User: The target is a putative dehydrogenase/reductase, SDR family member 11-like, from Aspidochirotida, and the binder is a nanobody.

Target: MHRWVGRVAMVTGAANGIGAATAKMLVDNGMKVAAVNWMKDFKACEDLADNLNKGQAERRLLPILCDISKEDQVLSMFKQIRAEFGRLDVCVNSAGVGPVGGDLIEGNTESWKLILDVNVIGLSLCTREAIRLMRERTDNSGYVIHIGSYCGHRIPNNHQLHFYAASKHAVKVLTEGLRRELRAINSNIRISSISPGAVDTQFGSDIITDLRTRPSLSSEDVADQVLHCLKQPQHVQVSQGKPILVDDQWSLVVSRH

Starting binder: QVQLQESGGGLVQPGGSLRLSCAASGFNLSKTDMYWVRQAPEKGLEWVSTIESTDDEIYYKDSVKGRFTVSRDNAKNTLYLQMNSLKPEDAAQYYCATDGPGYMPGPEYRGQGTQVTVSS

Here is the predicted structure of the unmutated complex.
Amino acid sequence: MHRWVGRVAMVTGAANGIGAATAKMLVDNGMKVAAVNWMKDFKACEDLADNLNKGQAERRLLPILCDISKEDQVLSMFKQIRAEFGRLDVCVNSAGVGPVGGDLIEGNTESWKLILDVNVIGLSLCTREAIRLMRERTDNSGYVIHIGSYCGHRIPNNHQLHFYAASKHAVKVLTEGLRRELRAINSNIRISSISPGAVDTQFGSDIITDLRTRPSLSSEDVADQVLHCLKQPQHVQVSQGKPILVDDQWSLVVSRH
Amino acid sequence: QVQLQESGGGLVQPGGSLRLSCAASGFNLSKTDMYWVRQAPEKGLEWVSTIESTDDEIYYKDSVKGRFTVSRDNAKNTLYLQMNSLKPEDAAQYYCATDGPGYMPGPEYRGQGTQVTVSS
């Protein structure tokens, strides 16, 4: 991690859960972080910033209010990152919305649009602008990390997760597409996805999958996978990380061939 | 159909006061989280305050705490922002917002805003 000290990351969905744990882990490892969230729970982003910036000569964490589904707000956010930190080295796309109204027969159109607008469009807007900023440097370096889901690799039994799972499958396709585009321009920017099983987060508590006793990973378990990706030498790219509990039977991604 | 309409902006001198109103229609604002946000020219959106629906807890950005007060009138379905001791840095377009009627995770429903100008 010493090569990342003083480097700049952004983390979307940073108010709680995986995003907050990742933002904290990155600051603890010597990075400067733009912690991005929309209005829900934004006080938590400011509290995290107050805690991590206390006693520091330079700002370690910058809270940014941004609806990532809105292009003008994403562009304004990247102007703020440039103004405060002057660069971007790591983009962690952890923001996502859950599955309420995500079933198909009885599904809600506004919920479907919201799922796609945040999980696919918002992720894509942040990724595009992150790469633009990374490519302004002559070293041609950077790292984009998507927080996916096991739902991007299998269809879960809970019908309310169907449209959410579709969005995570789209992210899987876009991850490989981005990898190919970066190779075509001989970029050294890396791309990884982390597709965890069930995680104990506010987001996870809103998902109705196994309502009573579903065992789950911690947010720190997932943040450790981000850390693992960053620890790899520049010539090594982790394609996908799929952390699950040892006894998890329903999150498994199985090659059938 | 969710609609929000802000009003009560205007020109004030430093140290002055304004009261902003946010009229809500198409939903019951007492049952949703409500927010005040602002945007100055050439700046990003800035969170100002939250009033939570579940316990009526009110949170303020530190720079406005003690000067700004949020309240709501449930009978009129209206949110208020009382702004006292106004500073030049408070000049912005002010918006009220909510998560929406389906909450968790709602998209933003935001009005057109009202302009606050602070000049010496």
């Amino acid at each position: 991690m010493h090569r990342w000290v003083g480097r700049v990351a952004m983390v979307t969905g940073a108010a709680n859960g995986i995003g907050a744990a990742t933002a904290k882990m990155l600051v603890d490892n010597g990075m400067k972080v733009a912690a991005v969230n929309w209005m829900k729970d934004f006080k938590a982003c400011e509290d995290l910033a107050d805690n991590l910036n206390k006693g520091q000569a330079e700002r370690r964490l910058l809270p940014i209010l941004c609806d990532i589904s809105k292009e003008d707000q994403v562009l304004s956010m990247f102007k703020q990152i440039r103004a405060e930190f002057g660069r971007l080295d790591v983009c962690v796309n952890s923001a996502g919305v859950g599955p309420v109204g995500g079933d198909l027969i009885e599904g809600n159109t506004e919920s479907w649009k919201l799922i796609l607008d945040v999980n696919v469009i918002g992720l894509s807007l942040c990724t595009r602008e992150a790469i633009r900023l990374m490519r302004e440097r002559t070293d041609n370096s950077g790292y984009v990390i998507h927080i996916g889901s096991y739902c991007g690799h299998r269809i879960p039994n809970n019908h309310q997760l169907h449209f959410y799972a579709a969005s995570k499958h789209a992210v899987k396709v876009l991850t490989e597409g981005l990898r190919r585009e970066l190779r075509a321009i001989n970029s050294n920017i890396r791309i990884s996805s982390i597709s965890p099983g069930a995680v104990d987060t506010q987001f996870g508590s809103d998902i109705i999958t196994d309502l009573r006793t579903r065992p789950s990973l911690s947010s720190e378990d997932v943040a450790d996978q981000v850390l693992h990706c960053l620890k790899q030498p520049q010539h090594v790219q982790v394609s996908q990380g799929k952390p699950i509990l040892v006894d998890d039977q329903w999150s498994l991604v199985v090659s059938r061939h | 159909q969710v609609q929000l309409q802000e009003s009560g902006g205007g020109l004030v001198q430093p140290g002055g006061s304004l009261r902003l109103s946010c009229a809500a229609s198409g939903f019951n604002l007492s049952k949703t989280d409500m927010y005040w946000v602002r945007q100055a020219p050439e700046k990003g959106l800035e969170w100002v305050s939250t009033i939570e629906s579940t316990d009526d807890e009110i949170y303020y950005k530190d720079s406005v705490k003690g000067r700004f007060t949020v309240s709501r009138d449930n009978a009129k379905n209206t949110l208020y922002l009382q702004m006292n001791s106004l500073k030049p840095e408070d000049a912005a377009q002010y918006y009220c917002a909510t998560d929406g009627p389906g909450y968790m995770p709602g998209p933003e429903y935001r009005g057109q805003g009202t302009q606050v100008t602070v000049s010496s």

Where is the site?

Reply: It spans target loop residues Trp38, Met39 and Lys40, a helix bearing Phe42, Lys43 and Glu46, strand residue Leu65, and a hydrophobic patch around Val97 and Leu114. Numbering is sequential along each chain, without an antibody scheme. All structures and mutation effects are computed predictions, not measurements.

User: Trial 1 changes binder tyrosine 35 to phenylalanine, methionine 104 to tyrosine, proline 105 to isoleucine and tyrosine 109 to histidine. Tyr35 touches target Met39 and Pro105 target Val97; the others lack steady contacts. Is binding enhanced?

Reply: No, predicted binding is diminished. The variant has no reliable pose, so contacts cannot explain why. The starting design remains the baseline.

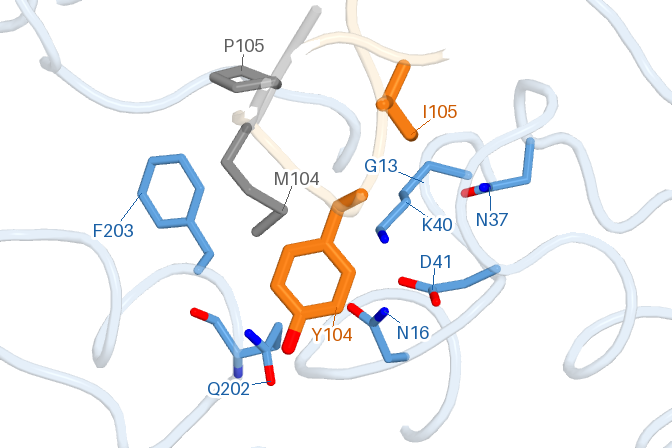
Methionine 104 to tyrosine and proline 105 to isoleucine are overlaid on the earlier pose near target Lys40 and Phe203, with old side chains gray, new ones orange and target residues blue. Dashes in these pictures mark polar contacts in a single prediction; the text goes by what most predictions agree on, which may be fewer bonds.

User: Trial 2 changes methionine 104 to tyrosine and proline 107 to isoleucine, both without steady contacts beforehand. Does this improve or worsen binding?

Reply: Neither; the prediction looks neutral. Tyr104 meets target Asn108 and Ile107 target Glu110, polar partners that may offer little hydrophobic burial. Neither mutation is kept.

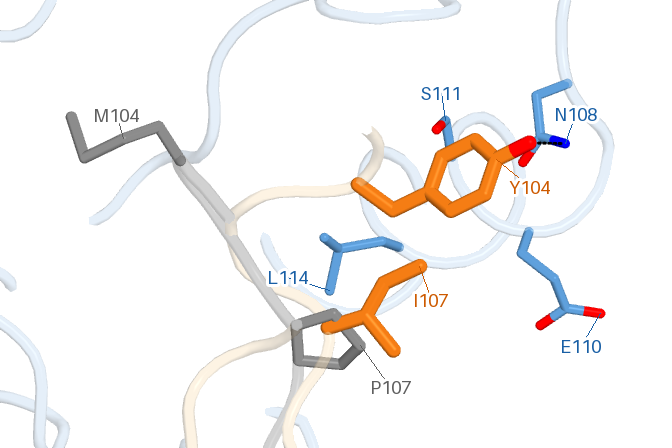
Methionine 104 to tyrosine and proline 107 to isoleucine appear in the new pose near target Asn108 and Glu110.

User: Trial 3 changes tyrosine 103 to isoleucine, at a CDR3 position with no consistent partner. Does affinity improve?

Reply: No, predicted affinity is steady. Ile103 reaches target Val100 and Asp206, apparently without net benefit, and the baseline stands.

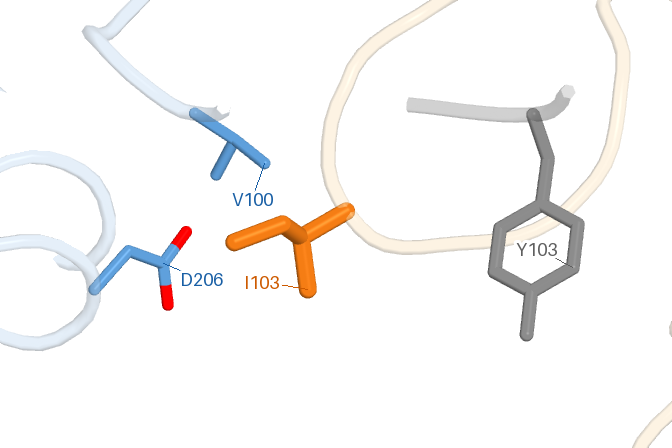
Tyrosine 103 to isoleucine is shown with target Val100 and Asp206.

User: Trial 4 changes tyrosine 35 to methionine in CDR1, replacing the ring against target Met39. Estimate whether this improves, impairs or maintains binding.

Reply: It likely impairs it severely, and is dropped. No dependable pose is predicted, suggesting that a flexible chain cannot replace this ring.

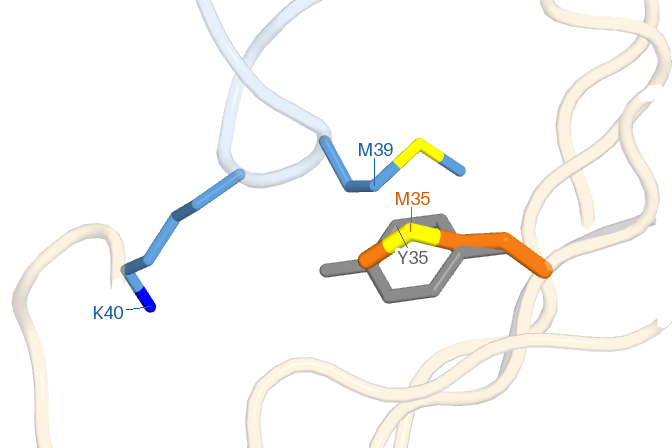
Tyrosine 35 to methionine is shown beside target Met39 and Lys40.

User: Trial 5 changes glycine 102 to tyrosine and glutamate 108 to histidine. Gly102 has no steady partner; Glu108 touches target Trp38, near the similarly charged Asp67. What is the impact on binding strength?

Reply: Modelled strength is essentially unaffected, so the baseline stays. His108 touches both target residues and hydrogen-bonds to Trp38, while Tyr102 finds no partner. The contacts do not explain why this brings no gain.

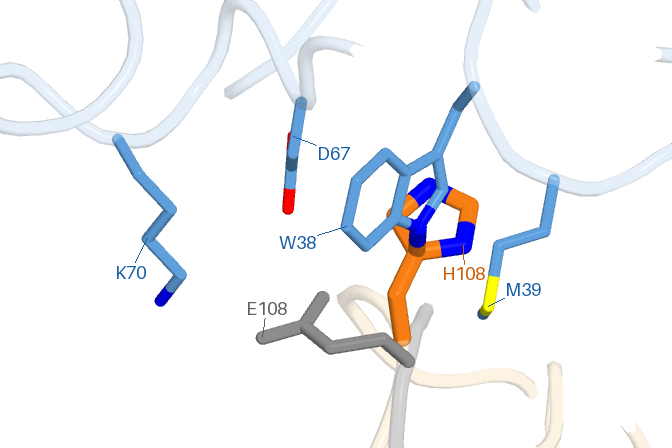
Glutamate 108 to histidine appears near target Trp38 and Asp67.

User: Trial 6 changes proline 101 to glycine and glycine 106 to alanine. Pro101 lacks steady contacts, and Gly106 grazes target Leu114. What happens to binding?

Reply: It is predicted to go up, making this the baseline. Neither new residue holds a contact, but binder Tyr35 gains target Lys40, while binder Glu52 approaches the like-charged target Asp41. Altered CDR3 flexibility may be responsible, though neither mutation can be credited alone.

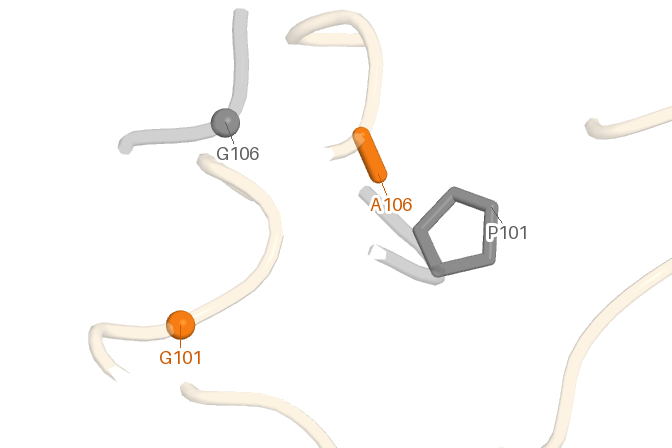
Proline 101 to glycine and glycine 106 to alanine appear in the new pose, with no target residue nearby.

User: Trial 7 changes threonine 54 to lysine, at a CDR2 position without steady contacts. Is binding enhanced?

Reply: Yes, predicted binding is enhanced, and the mutation is kept. Lys54 also lacks a partner, and binder Val37 loses target Met39, so contacts offer no explanation. The positive charge might offset the binder's acidic CDR2.

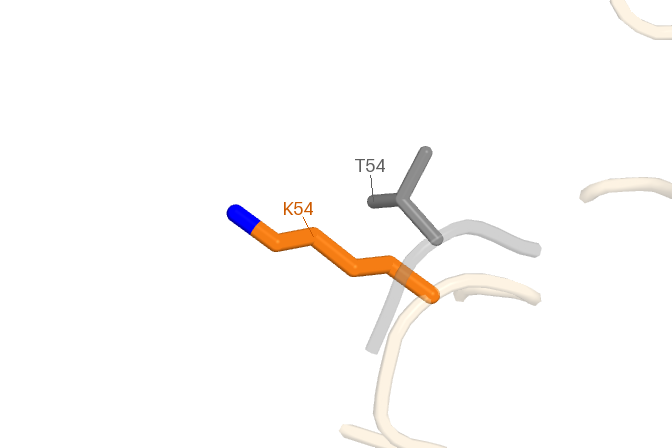
Threonine 54 to lysine is shown with no target residue close enough to draw.

User: Trial 8 changes aspartate 33 to glutamate and aspartate 99 to glutamate. Both aspartates brush target Lys40, and Asp99 also target Met39. Does this improve or worsen binding?

Reply: It worsens predicted binding, so both are dropped. Glu99 rests against target Lys40 and binder Val37 regains target Met39, but Glu33 approaches target Asp41. Repulsion may outweigh the added packing.

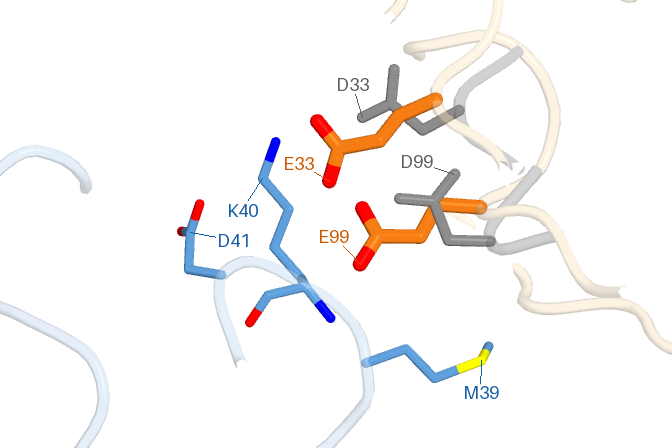
Aspartate 33 to glutamate and aspartate 99 to glutamate appear with target Met39, Lys40 and Asp41.

User: Trial 9 changes tyrosine 35 to histidine and tyrosine 103 to glycine. Tyr35 lies against target Met39 and Lys40; Tyr103 skims target Val100. Does affinity improve?

Reply: No, computed affinity is steady, and the baseline holds. His35 keeps only target Met39, which binder Val37 regains, while binder positions 103 and 104 lose target Val100. Histidine's polar ring may be a passable substitute here.

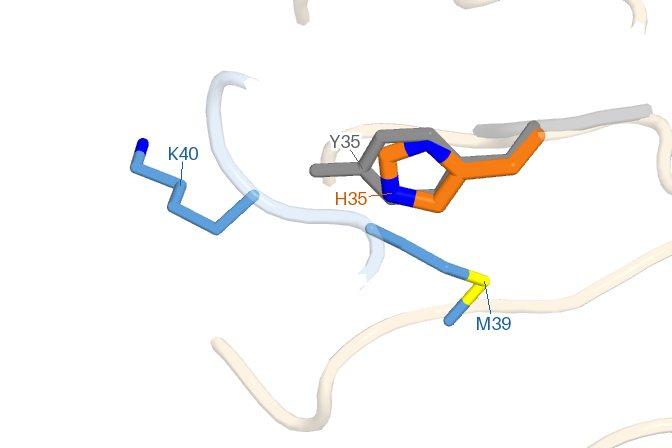
Tyrosine 35 to histidine is shown with target Met39 and Lys40.

User: Trial 10 changes tyrosine 35 to alanine and methionine 104 to valine. Tyr35 contacts target Met39 and Lys40, and Met104 target Val100. What is your estimate?

Reply: Binding is expected to be greatly impaired, and neither is kept. No reliable pose emerges. Losing the ring is a plausible cause, given trial 4, but Val104 may contribute.

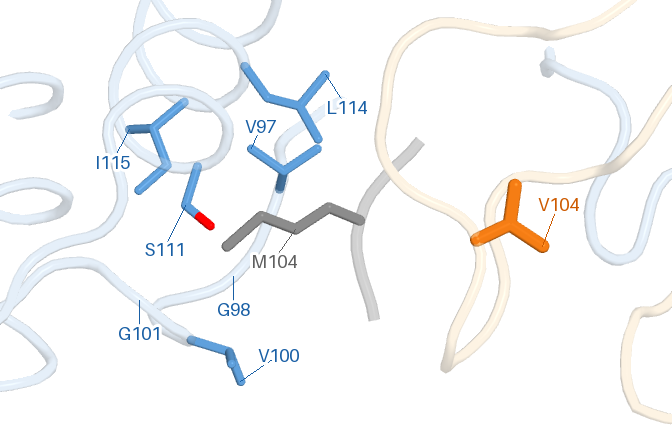
Methionine 104 to valine is overlaid on the earlier pose near target Val97, Val100 and Leu114.

User: Trial 11 changes tyrosine 59 to aspartate and tyrosine 103 to tryptophan. Tyr59 leans on target Lys43, and Tyr103 grazes target Val100. Identify the impact on binding strength.

Reply: Predicted strength is about the same, leaving the baseline in place. Asp59 still meets target Lys43, perhaps trading ring packing for charge attraction. Trp103 has no steady partner, and binder Met104 loses target Val100.

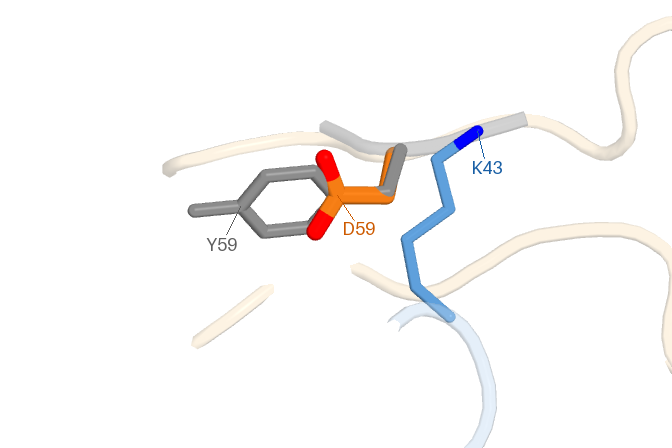
Tyrosine 59 to aspartate appears beside target Lys43.

User: Trial 12 changes aspartate 33 to serine, glutamate 52 to aspartate, tyrosine 103 to isoleucine and glutamate 108 to valine. Asp33 brushes target Lys40 and Tyr103 target Val100; neither glutamate now has steady contacts. What happens to binding?

Reply: It is predicted to rise, and all four join the baseline. Among them, only Ile103 even grazes the target, at Ser111. However, the pose shifts: binder Val37 gains target Met39, binder Leu45 gains target Leu65, and binder Pro107's backbone hydrogen-bonds to target Trp38, although Met104 loses target Val100. This reseating may explain the gain, with no single mutation isolated.

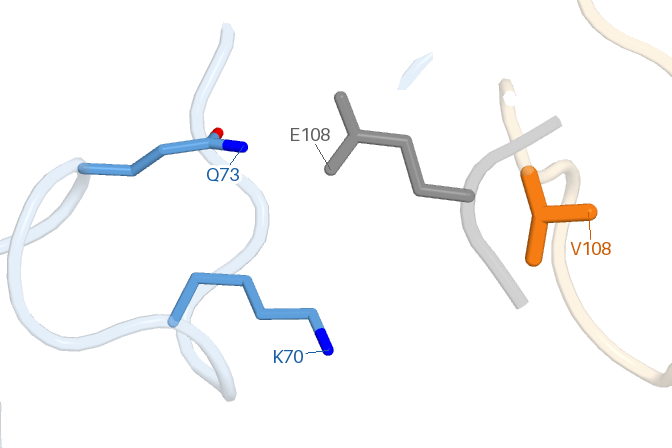
Glutamate 108 to valine is shown near target Lys70 and Gln73.

User: Trial 13 changes tyrosine 35 to phenylalanine, removing the hydroxyl from the ring against target Met39 and Lys40. Is binding enhanced?

Reply: No, predicted binding is sharply diminished, so tyrosine stays. Phe35 retains target Met39 but loses Lys40. Binder Tyr109's hydrogen bond to target Gln73 and binder Arg110's salt bridge to target Glu110 also disappear. A polar group on the ring may help seat the binder, consistent with histidine's earlier tolerance.

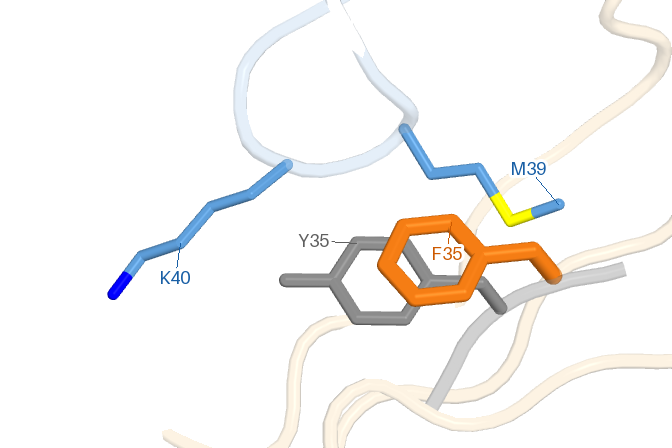
Tyrosine 35 to phenylalanine appears with target Met39 and Lys40.

User: Trial 14 changes tyrosine 35 to histidine, tyrosine 59 to glutamine, proline 105 to glutamate and tyrosine 109 to asparagine. On the target, Tyr35 touches Met39 and Lys40, Tyr59 touches Lys43, Pro105 touches Leu114, and Tyr109 touches Trp38 and Met39 while hydrogen-bonding to Gln73. Does binding improve or worsen?

Reply: It worsens greatly in the prediction, and none is kept. In a shifted pose, His35 retains target Met39 and Gln59 target Lys43, but Glu105 and Asn109 lack partners. Binder Pro107's contacts and Arg110's salt bridge vanish too. Lost CDR3 packing is a likely contributor.

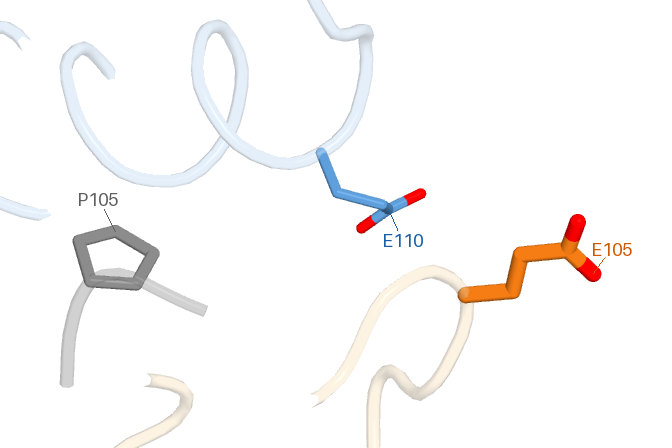
Proline 105 to glutamate appears in the new pose near target Glu110.

User: Trial 15 changes threonine 50 to tyrosine, methionine 104 to asparagine, proline 105 to tryptophan and alanine 106 to valine. Met104 contacts target Glu110 and Pro105 target Leu114; Thr50 skims target Met39, and Ala106 target Trp38 and Leu114. Does affinity improve?

Reply: No, predicted affinity drops steeply, and the baseline stands. Two bulky rings might crowd the interface, but without a trustworthy pose that is speculation.

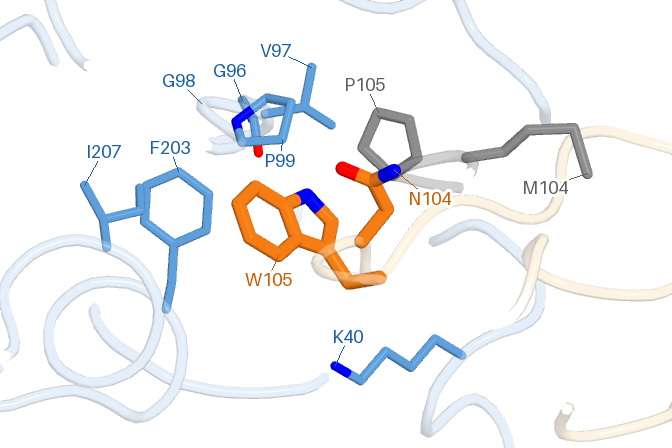
Proline 105 to tryptophan and methionine 104 to asparagine are overlaid on the earlier pose near target Val97 and Pro99.

User: Trial 16 changes tyrosine 35 to methionine, methionine 104 to isoleucine, proline 105 to tryptophan and proline 107 to glutamate. Tyr35 meets target Met39 and Lys40, Met104 target Glu110, and Pro105 target Leu114; Pro107 hydrogen-bonds to target Trp38 and touches Met39. Estimate the effect.

Reply: Binding is expected to be badly impaired, so all are dropped. No convincing pose forms. Methionine at 35 was damaging alone and may suffice to explain this.

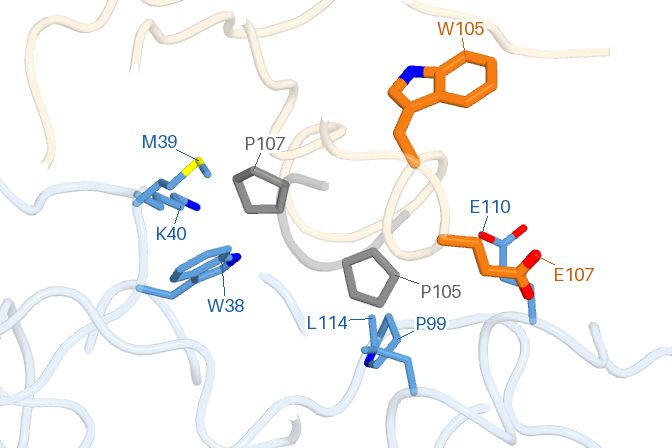
Proline 105 to tryptophan and proline 107 to glutamate are overlaid on the earlier pose near target Trp38, Met39 and Leu114.

User: Trial 17 changes alanine 106 to isoleucine, where alanine lightly touches target Trp38 and Leu114. What happens to binding?

Reply: It is predicted to go up, and this becomes the baseline. Ile106 nestles against target Val97 and Leu114, probably covering hydrophobic surface that alanine hardly reaches.

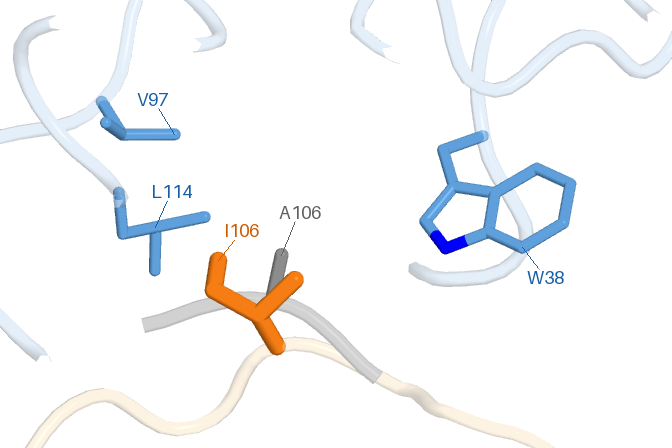
Alanine 106 to isoleucine is shown with target Trp38, Val97 and Leu114.

User: Which design is best overall?

Reply: That one, with far better predicted binding than the start. It carries Ser33, Asp52, Lys54, Gly101, Ile103, Ile106 and Val108.

Final binder: QVQLQESGGGLVQPGGSLRLSCAASGFNLSKTSMYWVRQAPEKGLEWVSTIDSKDDEIYYKDSVKGRFTVSRDNAKNTLYLQMNSLKPEDAAQYYCATDGGGIMPIPVYRGQGTQVTVSS

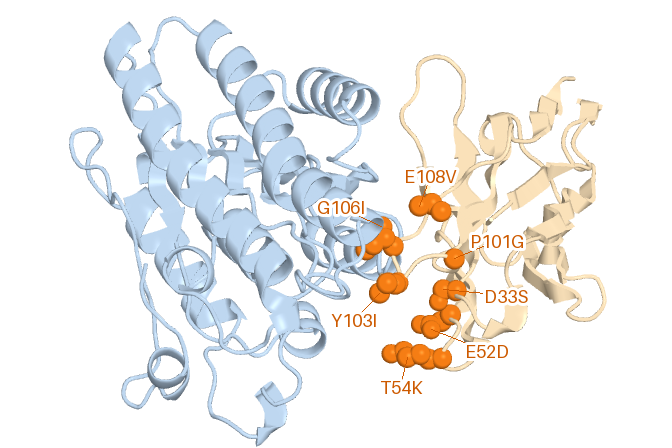
The final complex shows the target in pale blue and the binder in pale orange, with changed side chains as orange spheres.

User: What does this target want from a binder?

Reply: The predictions favor surrounding target Trp38, Met39 and Leu65 with aromatic and nonpolar side chains: binder Tyr35, Val37, Leu45, Ala97, Pro107 and Tyr109. Position 35 appears to need a polar ring, with tyrosine best supported. Along the target helix, binder Trp47 and the more tolerant position 59 supply packing, while binder Lys61 and Asp62 form salt bridges with target Glu46 and Lys43. Hydrophobic binder residues at 103, 104 and 106 cover target Val97, Val100 and Leu114, though only Ile106 shows a benefit alone.

The predictions disfavor phenylalanine or methionine at 35. Less certainly, since those mutations come in groups, they argue against extending an acid toward target Asp41 or replacing binder Pro105 and Tyr109.